Binding a helix and a strand edge on a Pseudomonas ACT domain

An exposed β-strand beside a helix poses a mixed chemical problem. The strand offers backbone groups that need precisely aligned hydrogen-bond partners, while the helix offers side chains whose shape and polarity must be matched. A binder has to satisfy both with one fold. The target here is an ACT domain-containing protein from Pseudomonas, and the binder is a 71-residue miniprotein.

Target sequence: MPMLEAVPALPRRADVWNASNALVTVRYRIQAQAQPALMCQVLNLFALQYLIPGQINMVRHGDDLHIEVDVDAVSAHRAEVIGEKMRNLIDVDTVALETLTSALPIEQPAARAMA

Starting binder: QNEREERWNFSNPYEFAEFAFEALLEEADEEDAREEGEELKKVFRRMFADDEEMMAKLQEAWKEFEEKLAQ

Computed backbone of the complex, before any changes:
Amino acid sequence: MPMLEAVPALPRRADVWNASNALVTVRYRIQAQAQPALMCQVLNLFALQYLIPGQINMVRHGDDLHIEVDVDAVSAHRAEVIGEKMRNLIDVDTVALETLTSALPIEQPAARAMA
Amino acid sequence: QNEREERWNFSNPYEFAEFAFEALLEEADEEDAREEGEELKKVFRRMFADDEEMMAKLQEAWKEFEEKLAQ
């Protein structure tokens, strides 16, 4: 209670570092139960952050649903916050995040190595 | 072998949403389908706020959804 009056104006020190704010491409790998509402809930988490996923792959195997979502130009911190919110969805079993883009100006070795 | 596996690849979230509208029609509870459909519409309104052509496509998909749900 006592700290809210000042906190919104002073973010954590890590948030002001250039490296911590670097934009990356993140792949979310979501294992979930196949429910119609799940798709809306996942999409809404990105919409609330004004993010438009670049690609969505979905595989259904019986009652199991695997969703992969690629999002460009997002900070690693913001991506983790969204991932944590996904894990709180009732029908979601696991969420794994993978950063696909290096912050250095080097060719992306994994992105094109093989499809 | 996973030949009974179903796979979809969506190049944009609109294609994903059209699929979601169609899946909602398979729910046995009409109230849940309608409520989730309203939420999906809000999500796309937020996502495509500046894209009038995409919003027009969403309105058409929404109208088809409501029409089928009323049957």

All structures and binding outcomes described here come from computation, and none has been measured.

In the starting design, the binder's strand pairs through Glu6, Trp8 and Phe10 with the backbone of target Arg60, Met58 and Ile56, respectively. The binder's first helix adds Phe16 and Phe19, and its second lies along the target helix that carries Cys40, Leu43, Asn44 and Ala47. Every edit is made in the binder, and each trial is compared with the parent, meaning the best design so far.

Trial 1. Phe16Trp/Glu27Asn/Val43Pro leaves predicted binding about level, and the parent stays. In the first helix, Trp16 keeps the phenylalanine's contacts with target Leu43 and Ile56 and also reaches Met39, Val42 and Ile67. Asn27 gives up a glancing contact with target Pro36, while Pro43, in the second helix, still meets target Leu43 and Asn44. Proline tends to strain helices and might offset a benefit from the larger ring, but the edits are not tested separately.

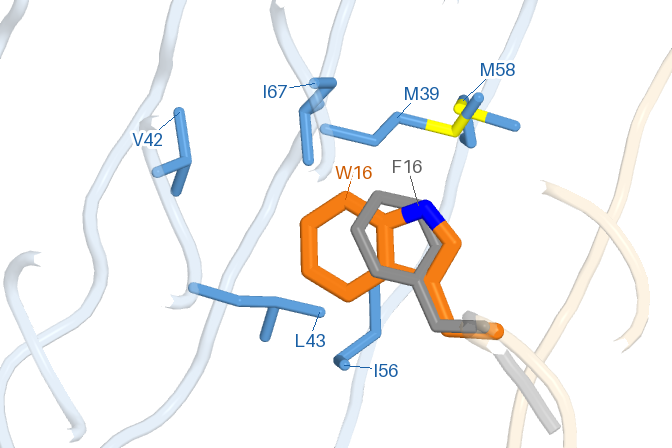
Phe16Trp beside target Met39, Val42, Leu43, Ile56, Met58 and Ile67, with the old side chain gray, the new one orange and target residues blue. Here and below, any dashes link polar atoms that lie close in one sampled model; the discussion ignores those that don't recur across predictions.

Trial 2. Arg46Leu makes no appreciable difference to predicted binding and is set aside. In the second helix, Arg46 hydrogen-bonds to target Asn44 and rests against Ala47 and Leu48. Leucine cannot make that side-chain bond, which suggests the bond is dispensable, although the variant's placement is too uncertain to confirm this.

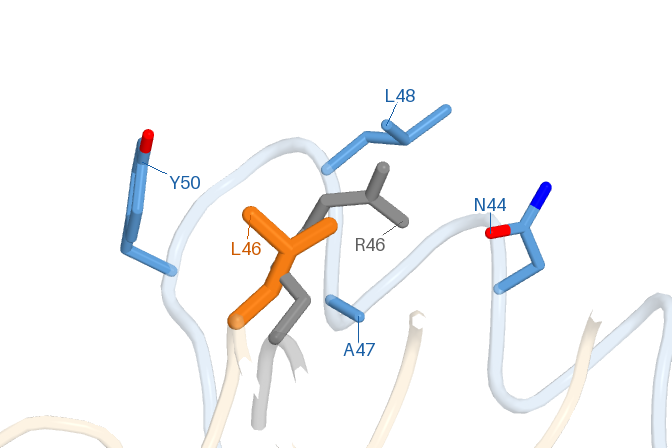
Arg46Leu near target Asn44, Ala47, Leu48 and Tyr50.

Trial 3. With Glu27Asp, the modelled interface is essentially unchanged, and the parent stands. Glu27 only grazes target Pro36, and the shorter aspartate grazes Pro36 and Arg60. It forms no salt bridge with the arginine, so one marginal arrangement seems to replace another.

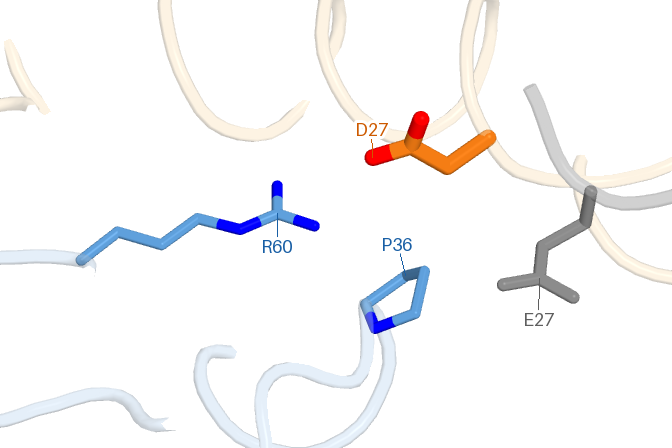
Glu27Asp with target Pro36 and Arg60.

Trial 4. Phe19Leu brings a predicted loss and is discarded. From the first helix, Phe19 lies against target Met39 and Met58, whose flexible, sulfur-containing side chains are good partners for an aromatic face. The variant cannot be placed reliably, but since leucine is also nonpolar, the ring's size or shape probably matters.

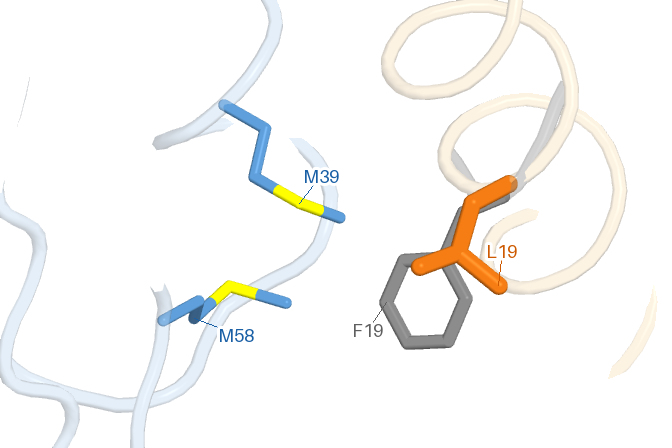
Phe19Leu beside target Met39 and Met58.

Trial 5. Glu5Lys neither boosts nor diminishes predicted binding noticeably, so it is not retained. Glu5, at the start of the binder's strand, touches target Val59; the lysine's contacts are uncertain. Indifference to a charge reversal suggests that electrostatics count for little at this position.

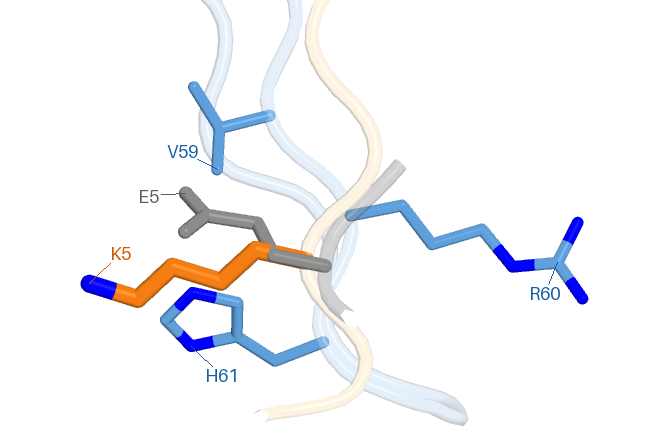
Glu5Lys near target Val59, Arg60 and His61.

Trial 6. For Arg7Glu, the prediction is much the same as for the parent, which remains in place. Glu7 preserves the strand's contact with target Val59 and adds a hydrogen bond to Asn57, and binder Trp8 gains a backbone bond to that same asparagine. Such bonds may do little more than replace those the groups already make with water.

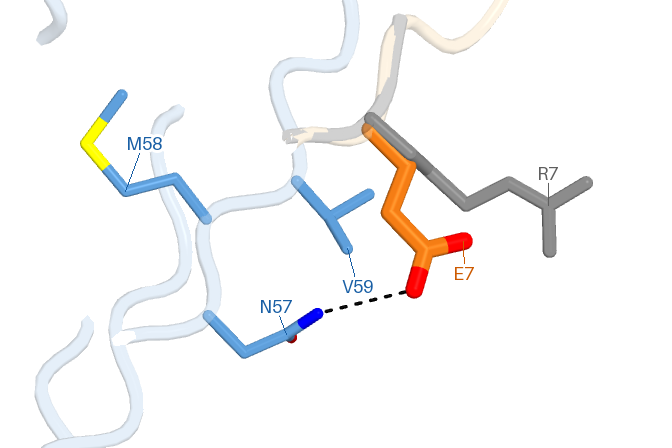
Arg7Glu opposite target Asn57, Met58 and Val59.

Trial 7. Arg7Val/Ala23Val/Met47Lys is predicted to diminish binding and is dropped. In the parent, Arg7 touches target Val59, Ala23 in the first helix skims Pro36, and Met47 in the second covers Leu43 and Ala47. No dependable structure emerges for the variant. Placing a lysine charge on that nonpolar patch is a plausible cost, though either valine could contribute.

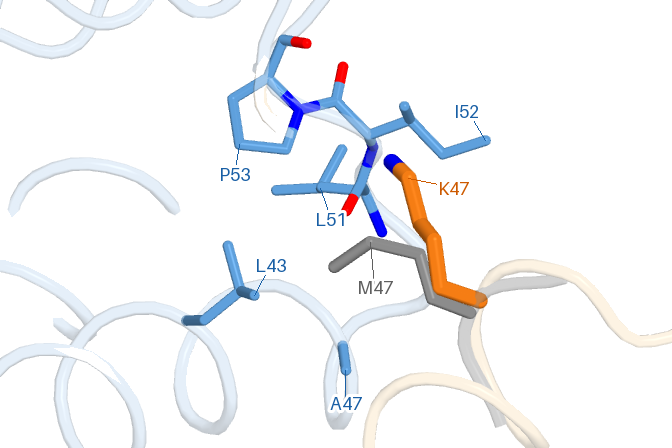
Met47Lys, with the variant superimposed on the parent's pose, near target Leu43, Ala47, Leu51, Ile52 and Pro53.

Trial 8. Glu36Leu gives a predicted gain and becomes the parent. The glutamate, in the second helix, hardly reaches target Ala37, whereas leucine settles against both Pro36 and Ala37. These small nonpolar residues offer nothing to a carboxylate, so a hydrocarbon side chain is likely the better match. Binder Glu27 also forms a salt bridge with target Arg60, which may supply part of the benefit.

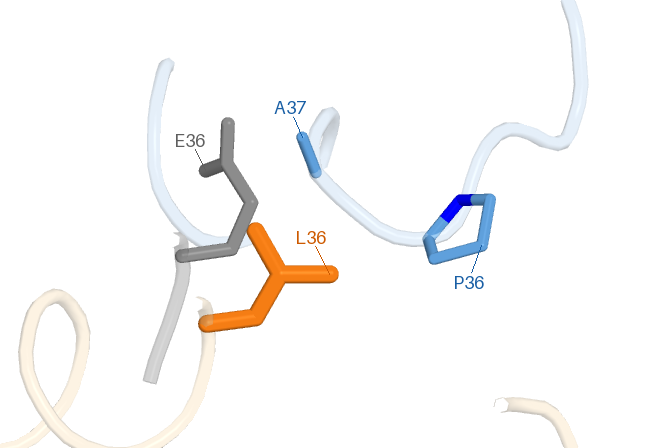
Glu36Leu against target Pro36 and Ala37.

Trial 9. With Phe10His, the modelled interface deteriorates, and the edit is rejected. Phe10 both pairs with the backbone of target Ile56 and covers its side chain. Histidine keeps neither interaction and merely brushes Gln55, while binder Trp8 loses its packing against target Arg60. The smaller, more polar ring appears unable to anchor this end of the strand, so that even backbone pairing suffers.

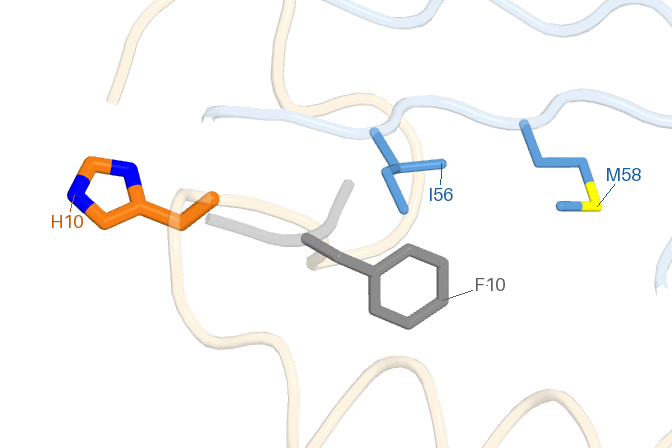
Phe10His beside target Ile56 and Met58.

Trial 10. Arg7Ile produces no clear predicted change and is not adopted. Isoleucine lies on target Val59 as arginine does, and binder Phe16 picks up a contact with target Met58. With basic, acidic and branched nonpolar residues all faring alike, binder position 7 looks permissive.

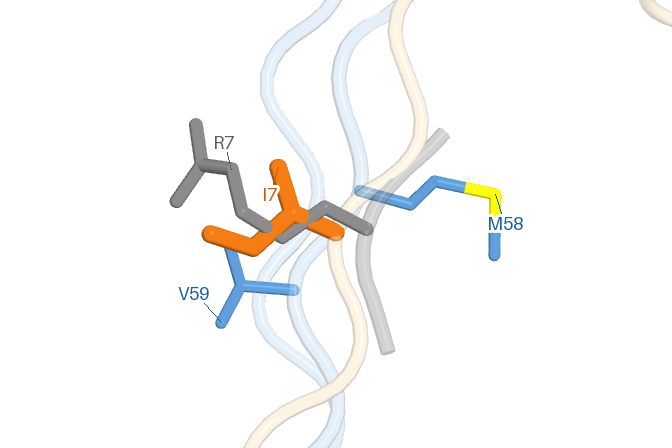
Arg7Ile opposite target Met58 and Val59.

Trial 11. Asn9Ser is predicted to boost binding and is carried forward. Asn9, on the binder's strand, makes only glancing contact with target Ile56 and Asn57. Ser9 hydrogen-bonds to target Gln55 and Asn57, and binder Phe10 gains a backbone bond to Gln55. The short hydroxyl side chain seems to fit between the target's amides, with little flexibility to lose on binding. Set against trial 6, this suggests that a hydrogen bond's value depends on its setting.

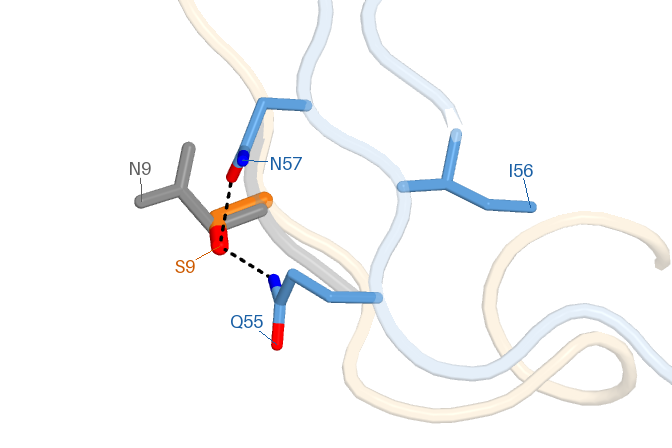
Asn9Ser with target Gln55, Ile56 and Asn57.

Trial 12. Glu5Ala/Glu6Thr is about neutral in the prediction, and the parent is kept. Ala5 touches target His61 instead of Val59. Thr6 maintains the pairing with target Arg60, as a bond between backbones allows. Elsewhere, binder Arg46 regains its hydrogen bond to target Asn44 but leaves Tyr50, and binder Glu27 leaves target Pro36, with no evident net effect.

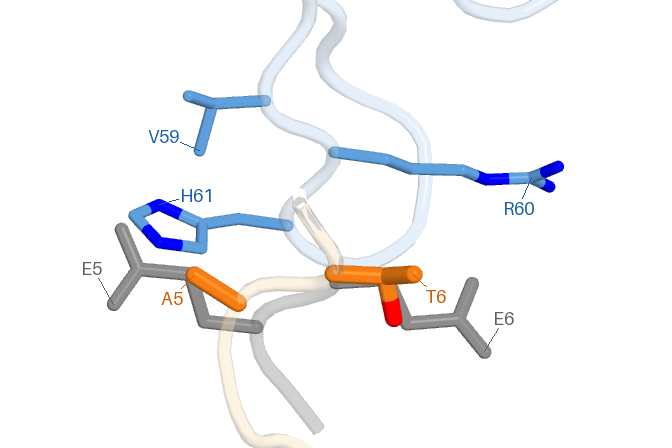
Glu5Ala/Glu6Thr alongside target Val59, Arg60 and His61.

Trial 13. Phe44Gln causes a large predicted loss and is abandoned. Phe44 projects from the second helix onto target Leu43, within a nonpolar cluster that includes binder Phe16 and Met47. The variant has no trustworthy bound arrangement. A polar amide would probably be costly to bury here, and removing the ring may also weaken the binder's own core.

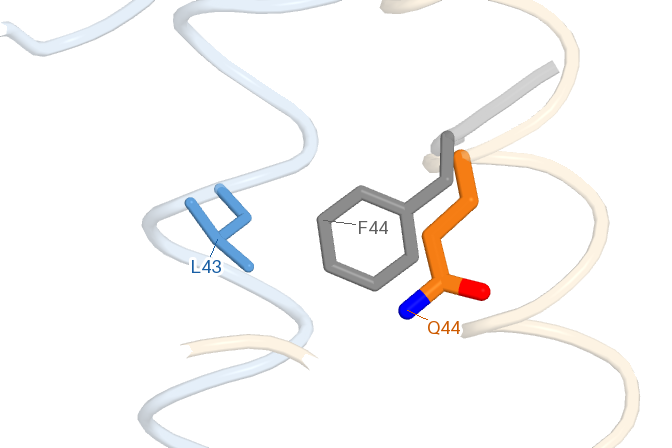
Phe44Gln next to target Leu43.

Trial 14. With Glu5Ile/Phe48Tyr, the modelled interface improves, giving a new parent. Ile5 meets target His61 in place of Val59, and Tyr48, in the second helix, keeps the phenylalanine's contact with target Ile52. Binder Glu27 and Ala28 lose contact with target Pro36, and binder Arg46 with target Tyr50. Isoleucine favors strands and offers His61 more surface than alanine does in trial 12, but the gain cannot be assigned to either edit alone.

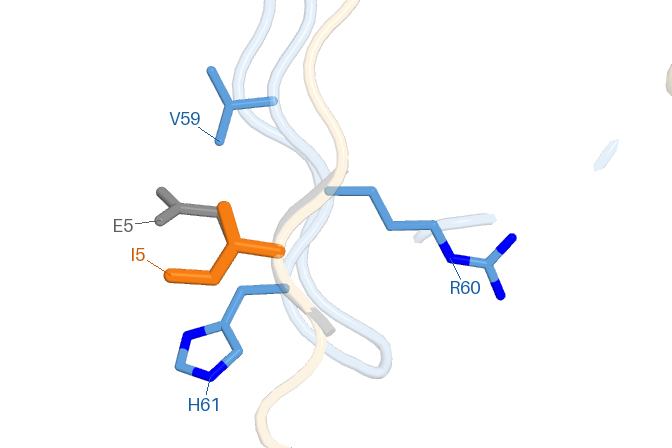
Glu5Ile near target Val59, Arg60 and His61.

Trial 15. Trp8Val/Phe16Lys/Val43Trp sharply diminishes predicted binding, and the parent is retained. Before the edits, Trp8 spans target Met58 and Arg60, Phe16 meets Met39, Leu43 and Met58, and Val43 fits against Leu43 and Asn44. The variant's position is unresolved. Shrinking the first side chain, charging the second and enlarging the third could each disrupt the packing, and their shares are unknown.

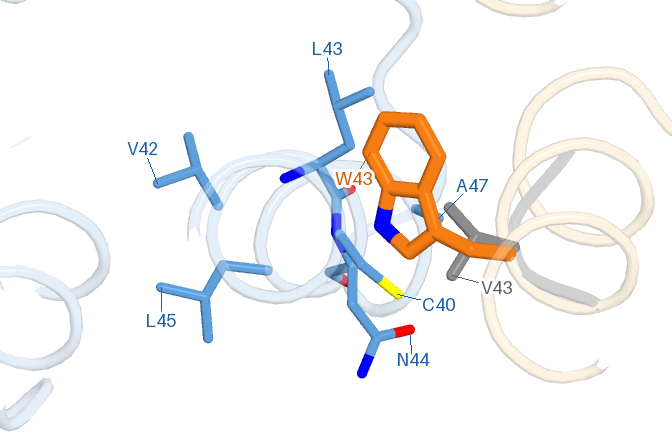
Val43Trp, with the variant overlaid on the parent's pose, near target Cys40, Val42, Leu43, Asn44, Leu45 and Ala47.

Trial 16. Arg7Gln/Phe10Glu/Leu36Ile leads to a large predicted loss and goes no further. It alters the contacts of Arg7 with target Val59, of Phe10 with Gln55, Ile56 and Met58, and of Leu36 with Pro36 and Ala37, and yields no reliable structure. A carboxylate in place of the Phe10 ring is the likeliest cause, given trial 9 and the tolerance of position 7, though the isoleucine is untested alone.

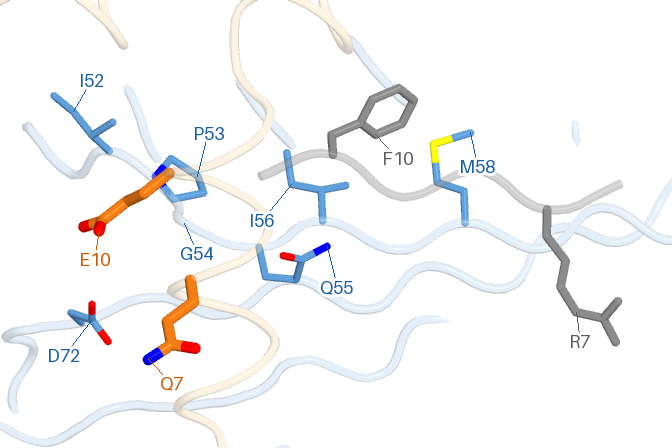
Phe10Glu and Arg7Gln, with the variant placed on the parent's pose, near target Ile52, Pro53, Gly54, Gln55, Ile56, Met58 and Asp72.

Trial 17. Under Glu6Asp/Pro13Ile/Asp50Trp, the modelled interface deteriorates, so the parent stays. Asp6 preserves the backbone pairing with target Arg60. In the first helix, Pro13 touches target Ile52 and Pro53, whereas Ile13 touches Leu43 and Pro53. Trp50, in a loop where aspartate has no lasting target contact, only skims Ile52, and binder Met47 loses its contact with that residue. Poorer coverage of target Ile52 may explain the result, but no edit is isolated.

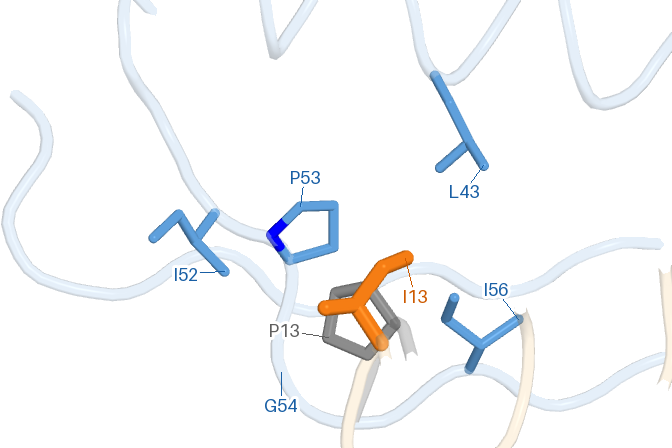
Pro13Ile beside target Leu43, Ile52, Pro53, Gly54 and Ile56.

Trial 18. Leu24Phe/Arg46Thr/Gln59Asp yields a predicted gain, and all three edits enter the parent. In the first helix, Phe24 grazes target Cys40 as well as the Pro36 that leucine already skims. Thr46 keeps the contact with target Ala47 but gives up Leu48 and the hydrogen bond to Asn44, again suggesting that this bond is dispensable. Position 59, in the third helix, makes no sustained target contact either way. These contacts do not explain the gain.

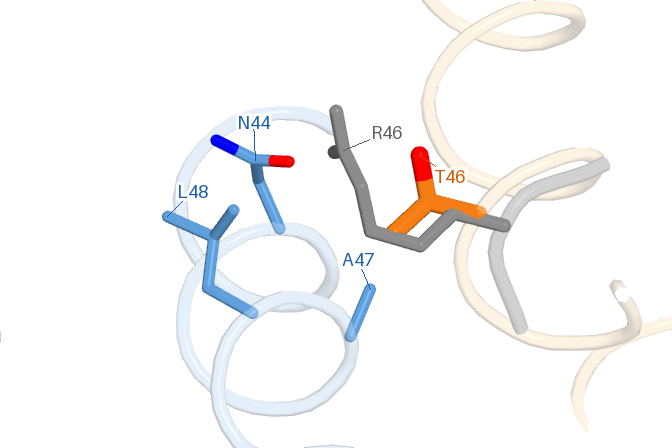
Arg46Thr near target Asn44, Ala47 and Leu48.

Trial 19. Leu40Phe results in a predicted loss and is not kept. Leu40, in the second helix, sits against target Cys40. Phenylalanine reaches Leu43 as well, but the salt bridge between binder Glu27 and target Arg60 disappears. The bulkier ring may shift the binder enough to cost more than its added contact returns.

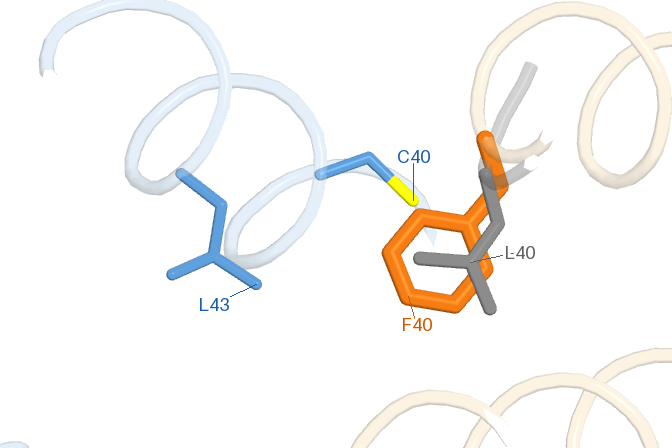
Leu40Phe against target Cys40 and Leu43.

The best design is the parent from trial 18, carrying Glu5Ile/Asn9Ser/Leu24Phe/Glu36Leu/Arg46Thr/Phe48Tyr/Gln59Asp. Its interface is modelled with confidence, and it is predicted to bind far better than the starting design.

Final binder: QNERIERWSFSNPYEFAEFAFEAFLEEADEEDARELGEELKKVFRTMYADDEEMMAKLDEAWKEFEEKLAQ

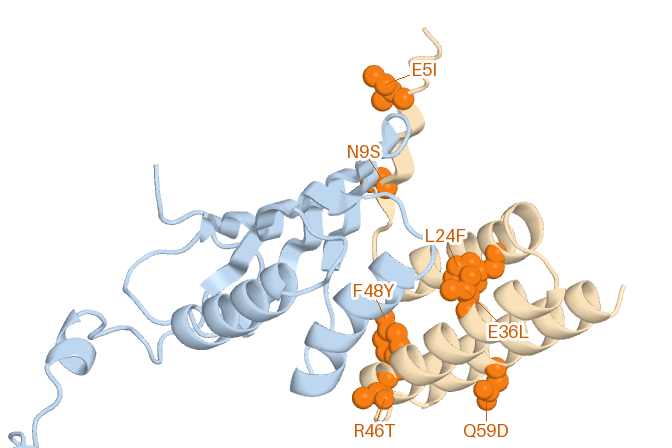
The whole final complex, with the target pale blue, the binder pale orange and side chains that differ from the start shown as orange spheres.

For this target, the predictions favor a paired strand supported by well-fitted nonpolar side chains. Binder positions 6, 8 and 10 pair with target Arg60, Met58 and Ile56, with a small hydroxyl at position 9 to engage target Gln55 and Asn57. The clearest preferences are for phenylalanine at binder positions 10, 19 and 44, which face target Ile56, the Met39 and Met58 pair, and Leu43 when edited. Leucine suits binder position 36, over target Pro36 and Ala37, and position 40, against Cys40.

The evidence for keeping binder Trp8, Pro13, an aromatic ring at 16 and Met47 is weaker, because it comes from combined edits. The salt bridge from binder Glu27 to target Arg60 accompanies better predictions but is never tested alone, and binder positions 5, 7 and 46 accept varied chemistry. The predictions argue against polar or charged groups in the nonpolar cluster around target Leu43 and Ile56, against extra bulk at binder position 40, and against assuming that an added contact means tighter binding.